# Interface replacements in a minibinder against a Sinomicrobium DUF1905 protein

The target was a DUF1905 domain-containing protein from Sinomicrobium. Its binding site spanned helices, strands and loops, with many lysines and arginines set among nonpolar and uncharged polar side chains.

Target sequence: MISFSSHIAKMDSPIWTYIIPVPDEAAKQLSRSRRVICRFDGQVKKHTSLMPSGDGSFFILLSKKEMAQLGLKTGDAIYVETEEDLSDYGTPMDEALQAVLDSDPEGAGFFEALPPGKKRTLIQMIGKIKNEALKIQRSVIILDHLKMTSGKVDYKLLQQQFRERKI

Starting binder, a helical design of 83 residues: SPIREKLKSLLEEAESLAENEDFKAFEDVFMDVMQHFEDNEELADPELEELIFMVIEAIAADLSDPKYQEEALFTTRMLIALV

Folding the sequences together gives this model.
């Protein structure tokens, strides 16, 4: 576990508004080949990696949602604890995808046989979908894809399947 | 390396499509980025992976929304700079 103190900074970016600069000594100790779990002020938990700033330094992204959970603003101090992410997928499982996996043992077998990185990719492909019915539909399509390909993911075919099953 | 050069070429194609507001074609090209990244162990890099995931999440959310269009284009440009 690596711990450090830092602060909330603001990027000149419409997307990456809030960042936590990572001190150089902490960045040297963190594995860039591994994902990490961060805790912010002992509260908010995030699965992430260090992001390069382009000038040789590194930072951690915070979303507006995470900032609201912490009650912080630009310039505020923050305490960060990091540890190696040893979770099954390196990202939290999606509830809709889990429900579909529970209802489809054959599809679940193919999904669980995937390397963790491929599981993580498939989870991320549905993770920001706000419409729950669409999220469930795409989760079903993912499992159908895995059955069709015997677990060899083909992203162009998968995207075509998403498009063809829109109703 | 030819593998890294191909990744950069795909990302530059995606950038051009996003700049021209052809986000349907952007999505298709970005699936090629994803496939090439996963098929080639030489490209394995958690920094590249995180940025690629940010674009994939924007695609999954809704690229008809200007917010996610901006995220996708900006992140693609960062990927080009890293490759």
């Amino acid at each position: 576990m690596i711990s450090f103190s830092s602060h909330i900074a603001k990027m000149d970016s419409p997307i990456w508004t809030y960042i936590i600069p990572v001190p150089d000594e902490a960045a040297k100790q963190l594995s860039r080949s591994r994902r990490v779990i961060c805790r912010f002020d002992g509260q908010v938990k995030k699965h992430t990696s260090l992001m390069p700033s382009g000038d040789g330094s590194f930072f951690i992204l915070l979303s507006k949602k995470e900032m609201a959970q912490l009650g912080l603003k630009t310039g505020d101090a923050i305490y960060v604890e990091t540890e190696e992410d040893l979770s099954d997928y390196g990202t939290p499982m999606d509830e809709a995808l889990q429900a579909v996996l529970d209802s489809d043992p054959e599809g679940a077998g193919f999904f669980e046989a995937l390397p963790p990185g491929k599981k993580r990719t498939l989870i991320q492909m549905i993770g920001k979908i706000k419409n729950e019915a669409l999220k469930i539909q795409r989760s079903v399509i993912i499992l159908d894809h895995l059955k069709m390909t015997s677990g060899k993911v083909d992203y162009k075919l998968l995207q075509q399947q998403f498009r063809e099953r829109k109703i | 390396s030819p593998i890294r050069e191909k990744l950069k070429s795909l990302l530059e194609e995606a950038e051009s499509l996003a700049e021209n507001e052809d986000f349907k074609a952007f999505e298709d090209v970005f699936m090629d980025v994803m496939q090439h990244f996963e098929d080639n162990e030489e490209l394995a890099d958690p920094e590249l992976e995180e940025l690629i995931f940010m674009v994939i999440e924007a695609i999954a959310a809704d690229l008809s929304d200007p917010k996610y269009q901006e995220e996708a284009l900006f992140t693609t440009r960062m990927l080009i700079a890293l490759v």

All structures and binding outcomes here were computed, and none came from an assay. Each mutant was made from, and compared with, the current lead, which at first was the starting binder.

## A61Y

Binder Ala61, in helix 3, only grazed target Lys128. For the A61Y mutant, predicted binding to the target deteriorated. The tyrosine could not be placed reliably, so the cause remained unclear.

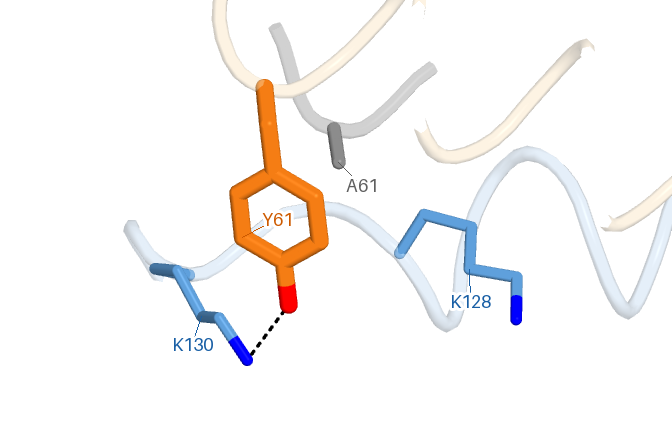
A61Y is shown with the old side chain in gray, the new one in orange, and target Lys128 and Lys130 in blue. Dashes in these pictures mark polar contacts in a single prediction; some don't hold up in repeat predictions, and the text doesn't count them.

## F74I

Binder Phe74, in helix 4, rested against target Ser13, Ile15 and Trp16. With F74I, the modelled association seemed to hold, and the current lead stayed. Ile74 kept only the Ile15 contact, and some contacts elsewhere lapsed. Binder Met78 now also met Ile15, perhaps compensating.

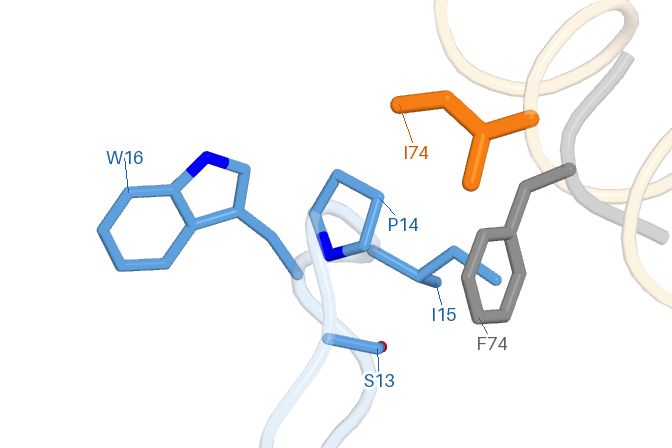
F74I is shown with target Ser13, Pro14, Ile15 and Trp16.

## A60W

Binder Ala60, in helix 3, touched target Met125. A60W was predicted to leave the binder holding the target about as tightly, and was not kept. No dependable structure showed how the much larger side chain was accommodated.

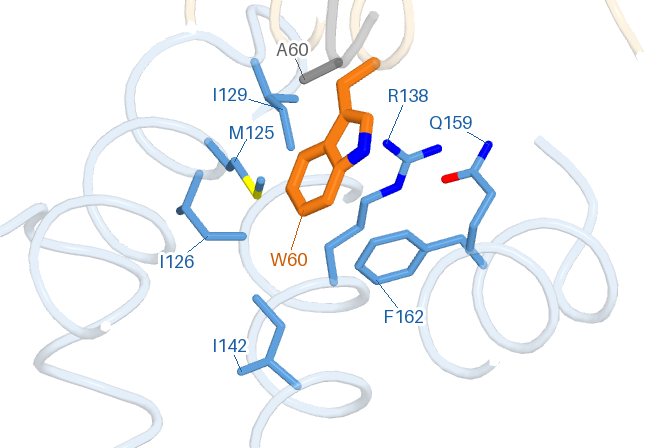
A60W is shown with target residues including Met125, Ile129 and Phe162.

## Q35K

Binder Gln35, in helix 2, hydrogen-bonded to the backbone of target Val153 and Tyr155 and lay against Tyr155. For the Q35K mutant, computed binding weakened. Its pose was uncertain, but lysine cannot both donate and accept hydrogen bonds as an amide does, which may explain the loss.

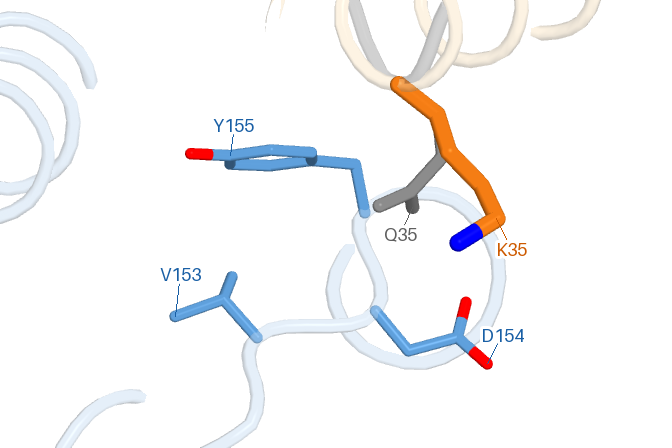
Q35K, laid onto the earlier design's pose, is shown with target Val153, Asp154 and Tyr155.

## E49I

Binder Glu49, in helix 3, formed a salt bridge with target Arg120. With E49I, the predicted association seemed to deteriorate. The complex could not be modelled with confidence, though removing the arginine's charge partner was a plausible cause.

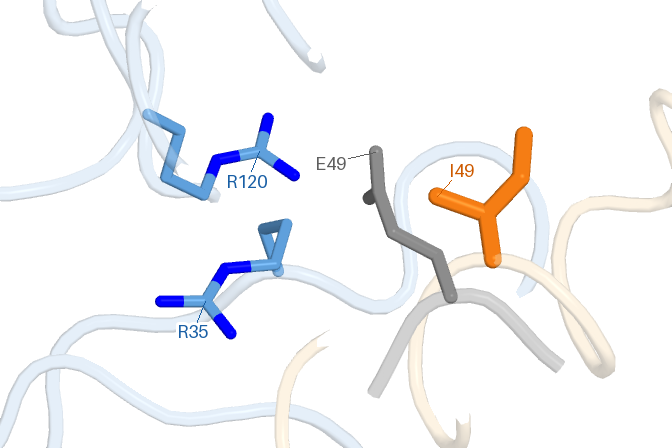
E49I is shown with target Arg35 and Arg120.

## E57L

Binder Glu57, in helix 3, lay against target Gln124 and Lys128 and paired with the lysine's charge. E57L probably left the binder attached less tightly, according to the prediction. No reliable pose emerged; leucine might preserve some packing, but it cannot make a salt bridge.

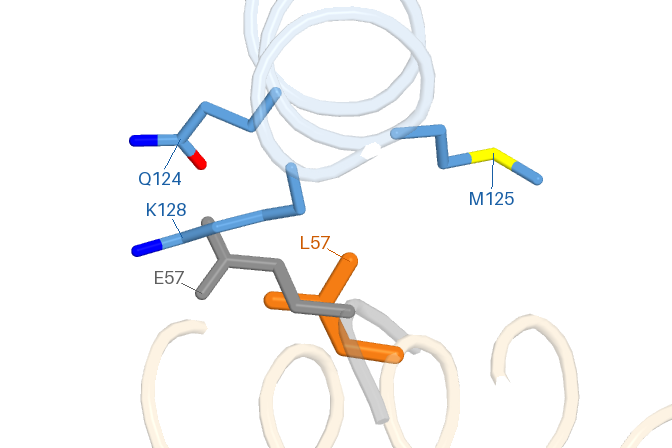
E57L is shown with target Gln124, Met125 and Lys128.

## D32Y

Binder Asp32, in helix 2, sat against target Lys156 in a salt bridge. For the D32Y mutant, binding was predicted to decline. The ring's placement was unresolved, and the lost charge pair was a likely cost.

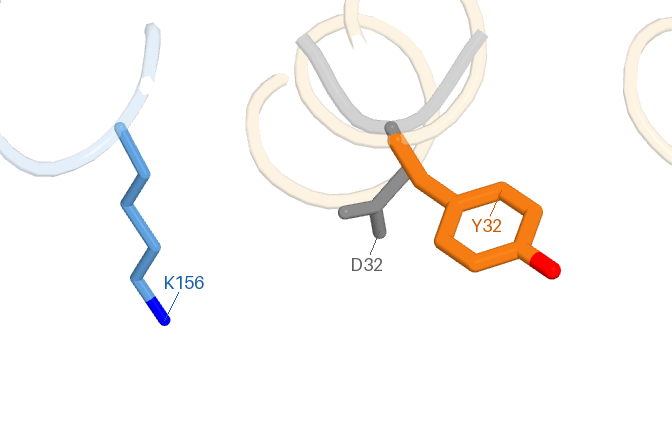
D32Y is shown with target Lys156.

## D28N

Binder Asp28, in helix 2, made a salt bridge with target Arg163. With D28N, the computed association seemed to hold, and the current lead was retained. Although the geometry was uncertain, the result suggested that this particular charge was dispensable.

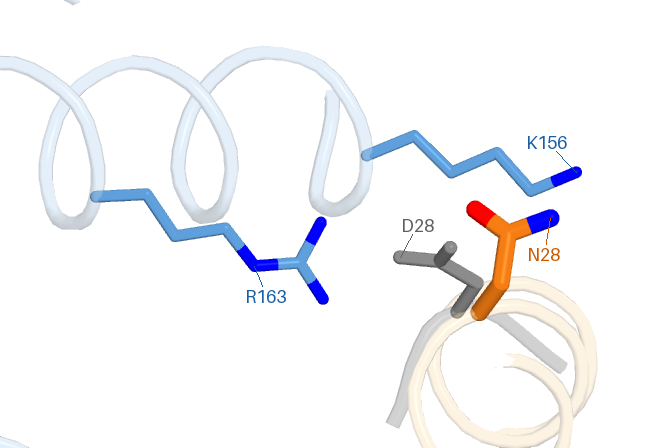
D28N is shown with target Lys156 and Arg163.

## E27W

Binder Glu27, in helix 2, hydrogen-bonded to target Gln159 and formed a salt bridge with Arg163. E27W was predicted to leave the binder less tightly bound. There was no trustworthy pose, but a bulky neutral ring would probably substitute poorly for those polar contacts.

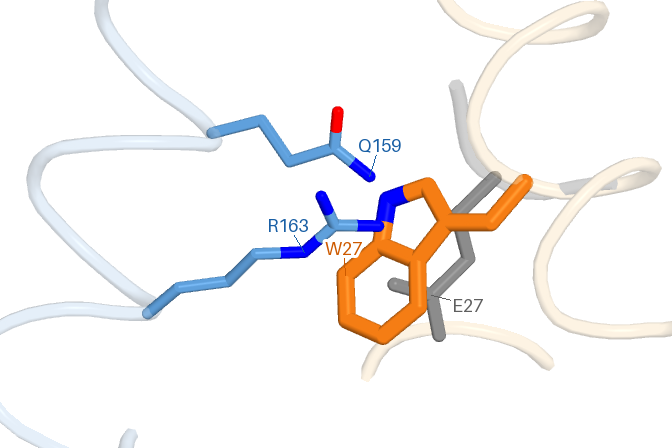
E27W is shown with target Gln159 and Arg163.

## E38F

Binder Glu38, in helix 2, hydrogen-bonded to target Thr121 and Tyr155 and leaned on the latter. For the E38F mutant, predicted binding improved, making it the current lead. Phe38 nestled among target Lys118, Thr121, Leu122, Val153 and Tyr155, with a backbone hydrogen bond to Lys118. Broader nonpolar packing apparently outweighed the lost side-chain hydrogen bonds.

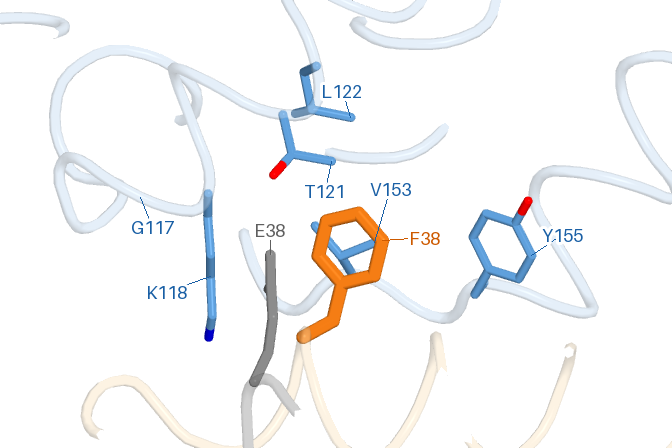
E38F is shown with target residues including Lys118, Thr121, Leu122, Val153 and Tyr155.

## E49D

In the current lead, binder Glu49 formed salt bridges with both target Arg35 and Arg120. With E49D, the modelled association seemed to deteriorate. Asp49 paired only with Arg120, and new contacts elsewhere did not make up the difference. Together with E49I, this suggested that both charge and reach mattered here.

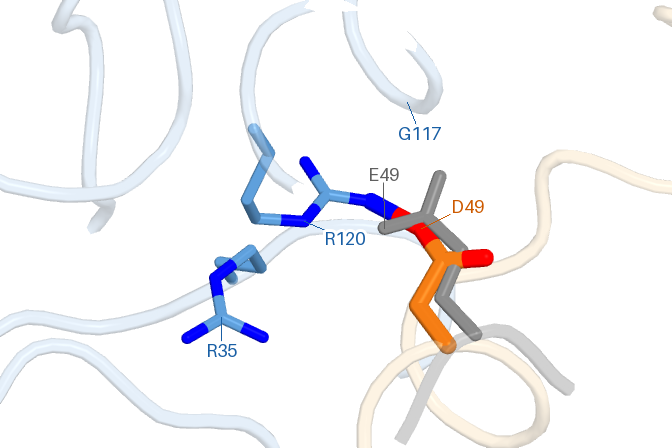
E49D is shown with target Arg35, Gly117 and Arg120.

## F38V

Binder Phe38 occupied the patch around target Lys118, Thr121 and Tyr155. F38V was predicted to leave the binder gripping the target far less tightly. No confident structure resulted. Valine is probably too short to cover this patch, and its branched shape also suits helices poorly.

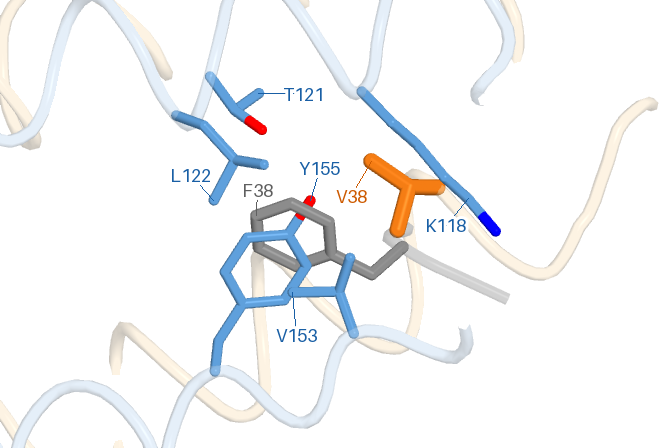
F38V is shown with target Lys118, Thr121, Leu122, Val153 and Tyr155.

## I56W

Binder Ile56, in helix 3, made only glancing contact with target Tyr155 in the current lead. For the I56W mutant, computed binding improved greatly, and E38F/I56W became the current lead. Trp56 lay against target Met125 and Phe162 and hydrogen-bonded to Gln159. The indole probably filled space that isoleucine could not, while supplying a hydrogen-bond donor. Elsewhere, binder Asp28 paired with target Lys156, and binder Met78 met target Met11.

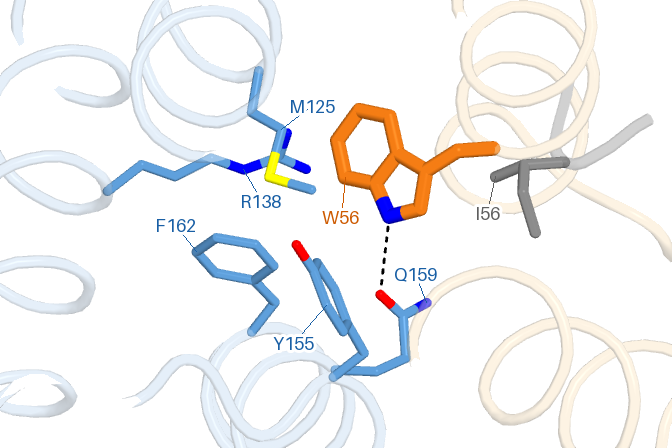
I56W is shown with target residues including Met125, Gln159 and Phe162.

## F38Y

Binder Phe38 now contacted target Gly117, Lys118, Thr121 and Tyr155. With F38Y, the predicted association seemed to hold, and phenylalanine was retained. Tyr38 kept those contacts and added a hydrogen bond to Thr121. Across the residues tried here, an aromatic ring appeared to matter more than hydrogen bonding.

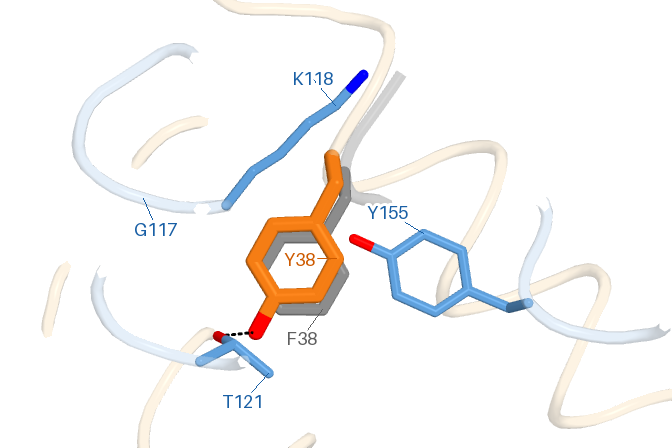
F38Y is shown with target Gly117, Lys118, Thr121 and Tyr155.

## E50K

Binder Glu50, in helix 3, hydrogen-bonded to target Thr48 and Ser49 and touched Met51. In the prediction, E50K left the binder about as tightly bound, and it was not carried forward. Lys50 lay along target Met51 and Leu61, close to the like charge of Lys46. Its packing may have offset that repulsion and the missing hydrogen bonds.

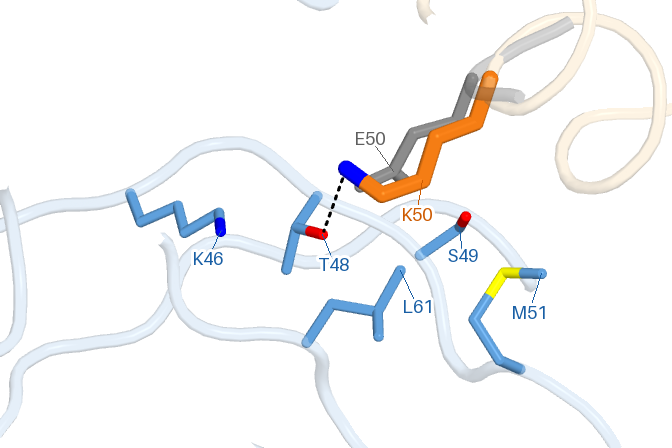
E50K is shown with target Lys46, Thr48, Ser49, Met51 and Leu61.

## F53L

Binder Phe53, in helix 3, pressed against target Thr121, Gln124 and Met125. For the F53L mutant, modelled binding deteriorated. Leu53 no longer reached Met125, and binder Glu50 lost its contact with target Met51. The smaller side chain probably covered this target helix less completely.

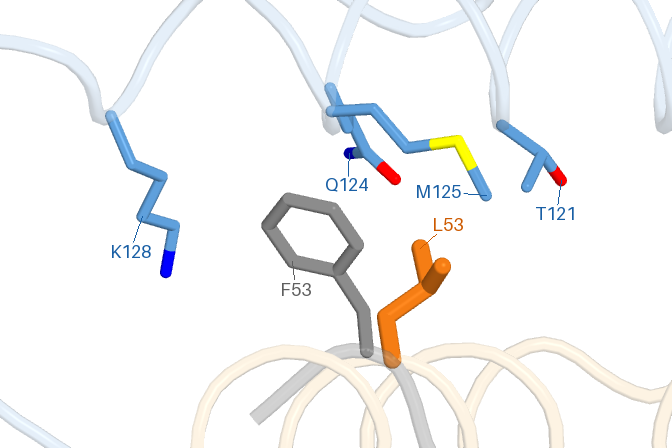
F53L is shown with target Thr121, Gln124, Met125 and Lys128.

## T75I

Binder Thr75, in helix 4, just brushed target Trp16. With T75I, the computed association seemed unchanged, and the current lead stayed. Ile75 made no persistent contact with the target, consistent with a peripheral position. Binder Met78 lost touch with target Met11 at no evident cost.

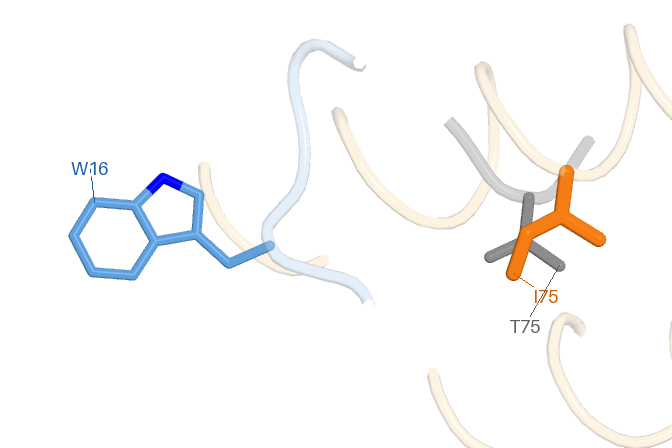
T75I is shown with target Trp16.

## D45P

Binder Asp45, in the loop before helix 3, had no lasting contact with the target. D45P was predicted to leave the binder more tightly bound, and it joined the current lead. Pro45 made no stable contact either, but neighbouring Pro46 gained one with target Ser49. Proline may have stiffened the loop in a useful shape, though the contacts alone did not establish this.

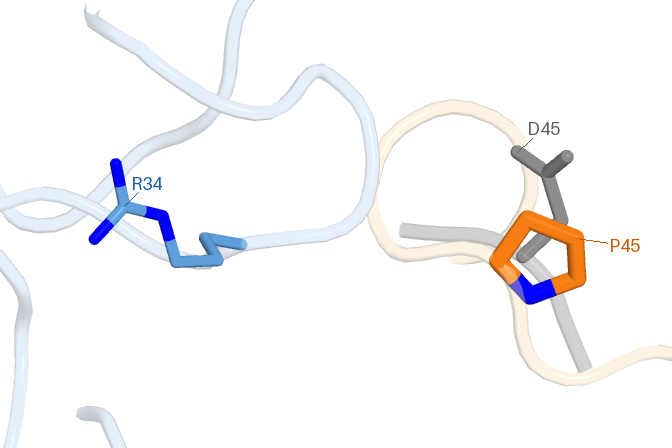
D45P is shown with target Arg34.

## E38F/D45P/I56W

The best design overall carried E38F/D45P/I56W. Its predicted binding was far better than that of the starting binder, and its interface was modelled with confidence.

Final sequence: SPIREKLKSLLEEAESLAENEDFKAFEDVFMDVMQHFFDNEELAPPELEELIFMVWEAIAADLSDPKYQEEALFTTRMLIALV

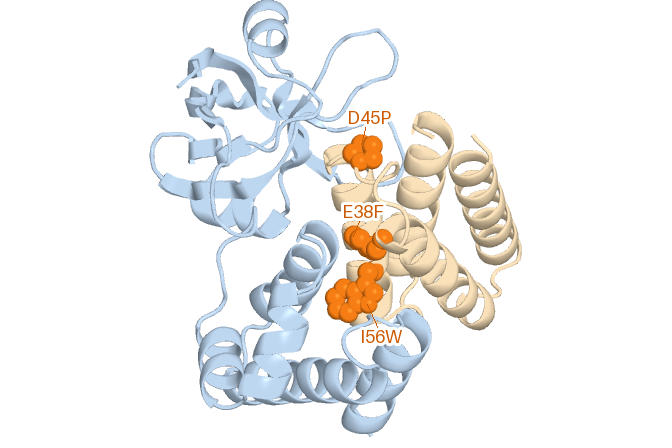
The whole final complex is shown with the target in pale blue, the binder in pale orange, and the E38F/D45P/I56W side chains as orange spheres.

## What the target wanted from a binder

The predictions favored large aromatic side chains against the target's helices: phenylalanine or tyrosine at binder position 38, beside target Thr121 and Tyr155; phenylalanine at 53, reaching target Met125; and tryptophan at 56, against target Met125 and Phe162. Proline was preferred over aspartate at binder loop position 45.

Around that core, they favored acids facing the target's basic residues, with binder Glu27 at target Arg163, Asp32 at Lys156, Glu49 at Arg35 and Arg120, and Glu57 at Lys128. They also favored the amide of binder Gln35 against the target backbone.

Binder positions 28, 50, 60, 74 and 75 tolerated the replacements tried, without predicted gain. The changes to avoid, by these predictions, were smaller aliphatic residues at 38 or 53, hydrophobic residues in place of the key acids, a shorter acid at 49, lysine at 35 and tyrosine at 61.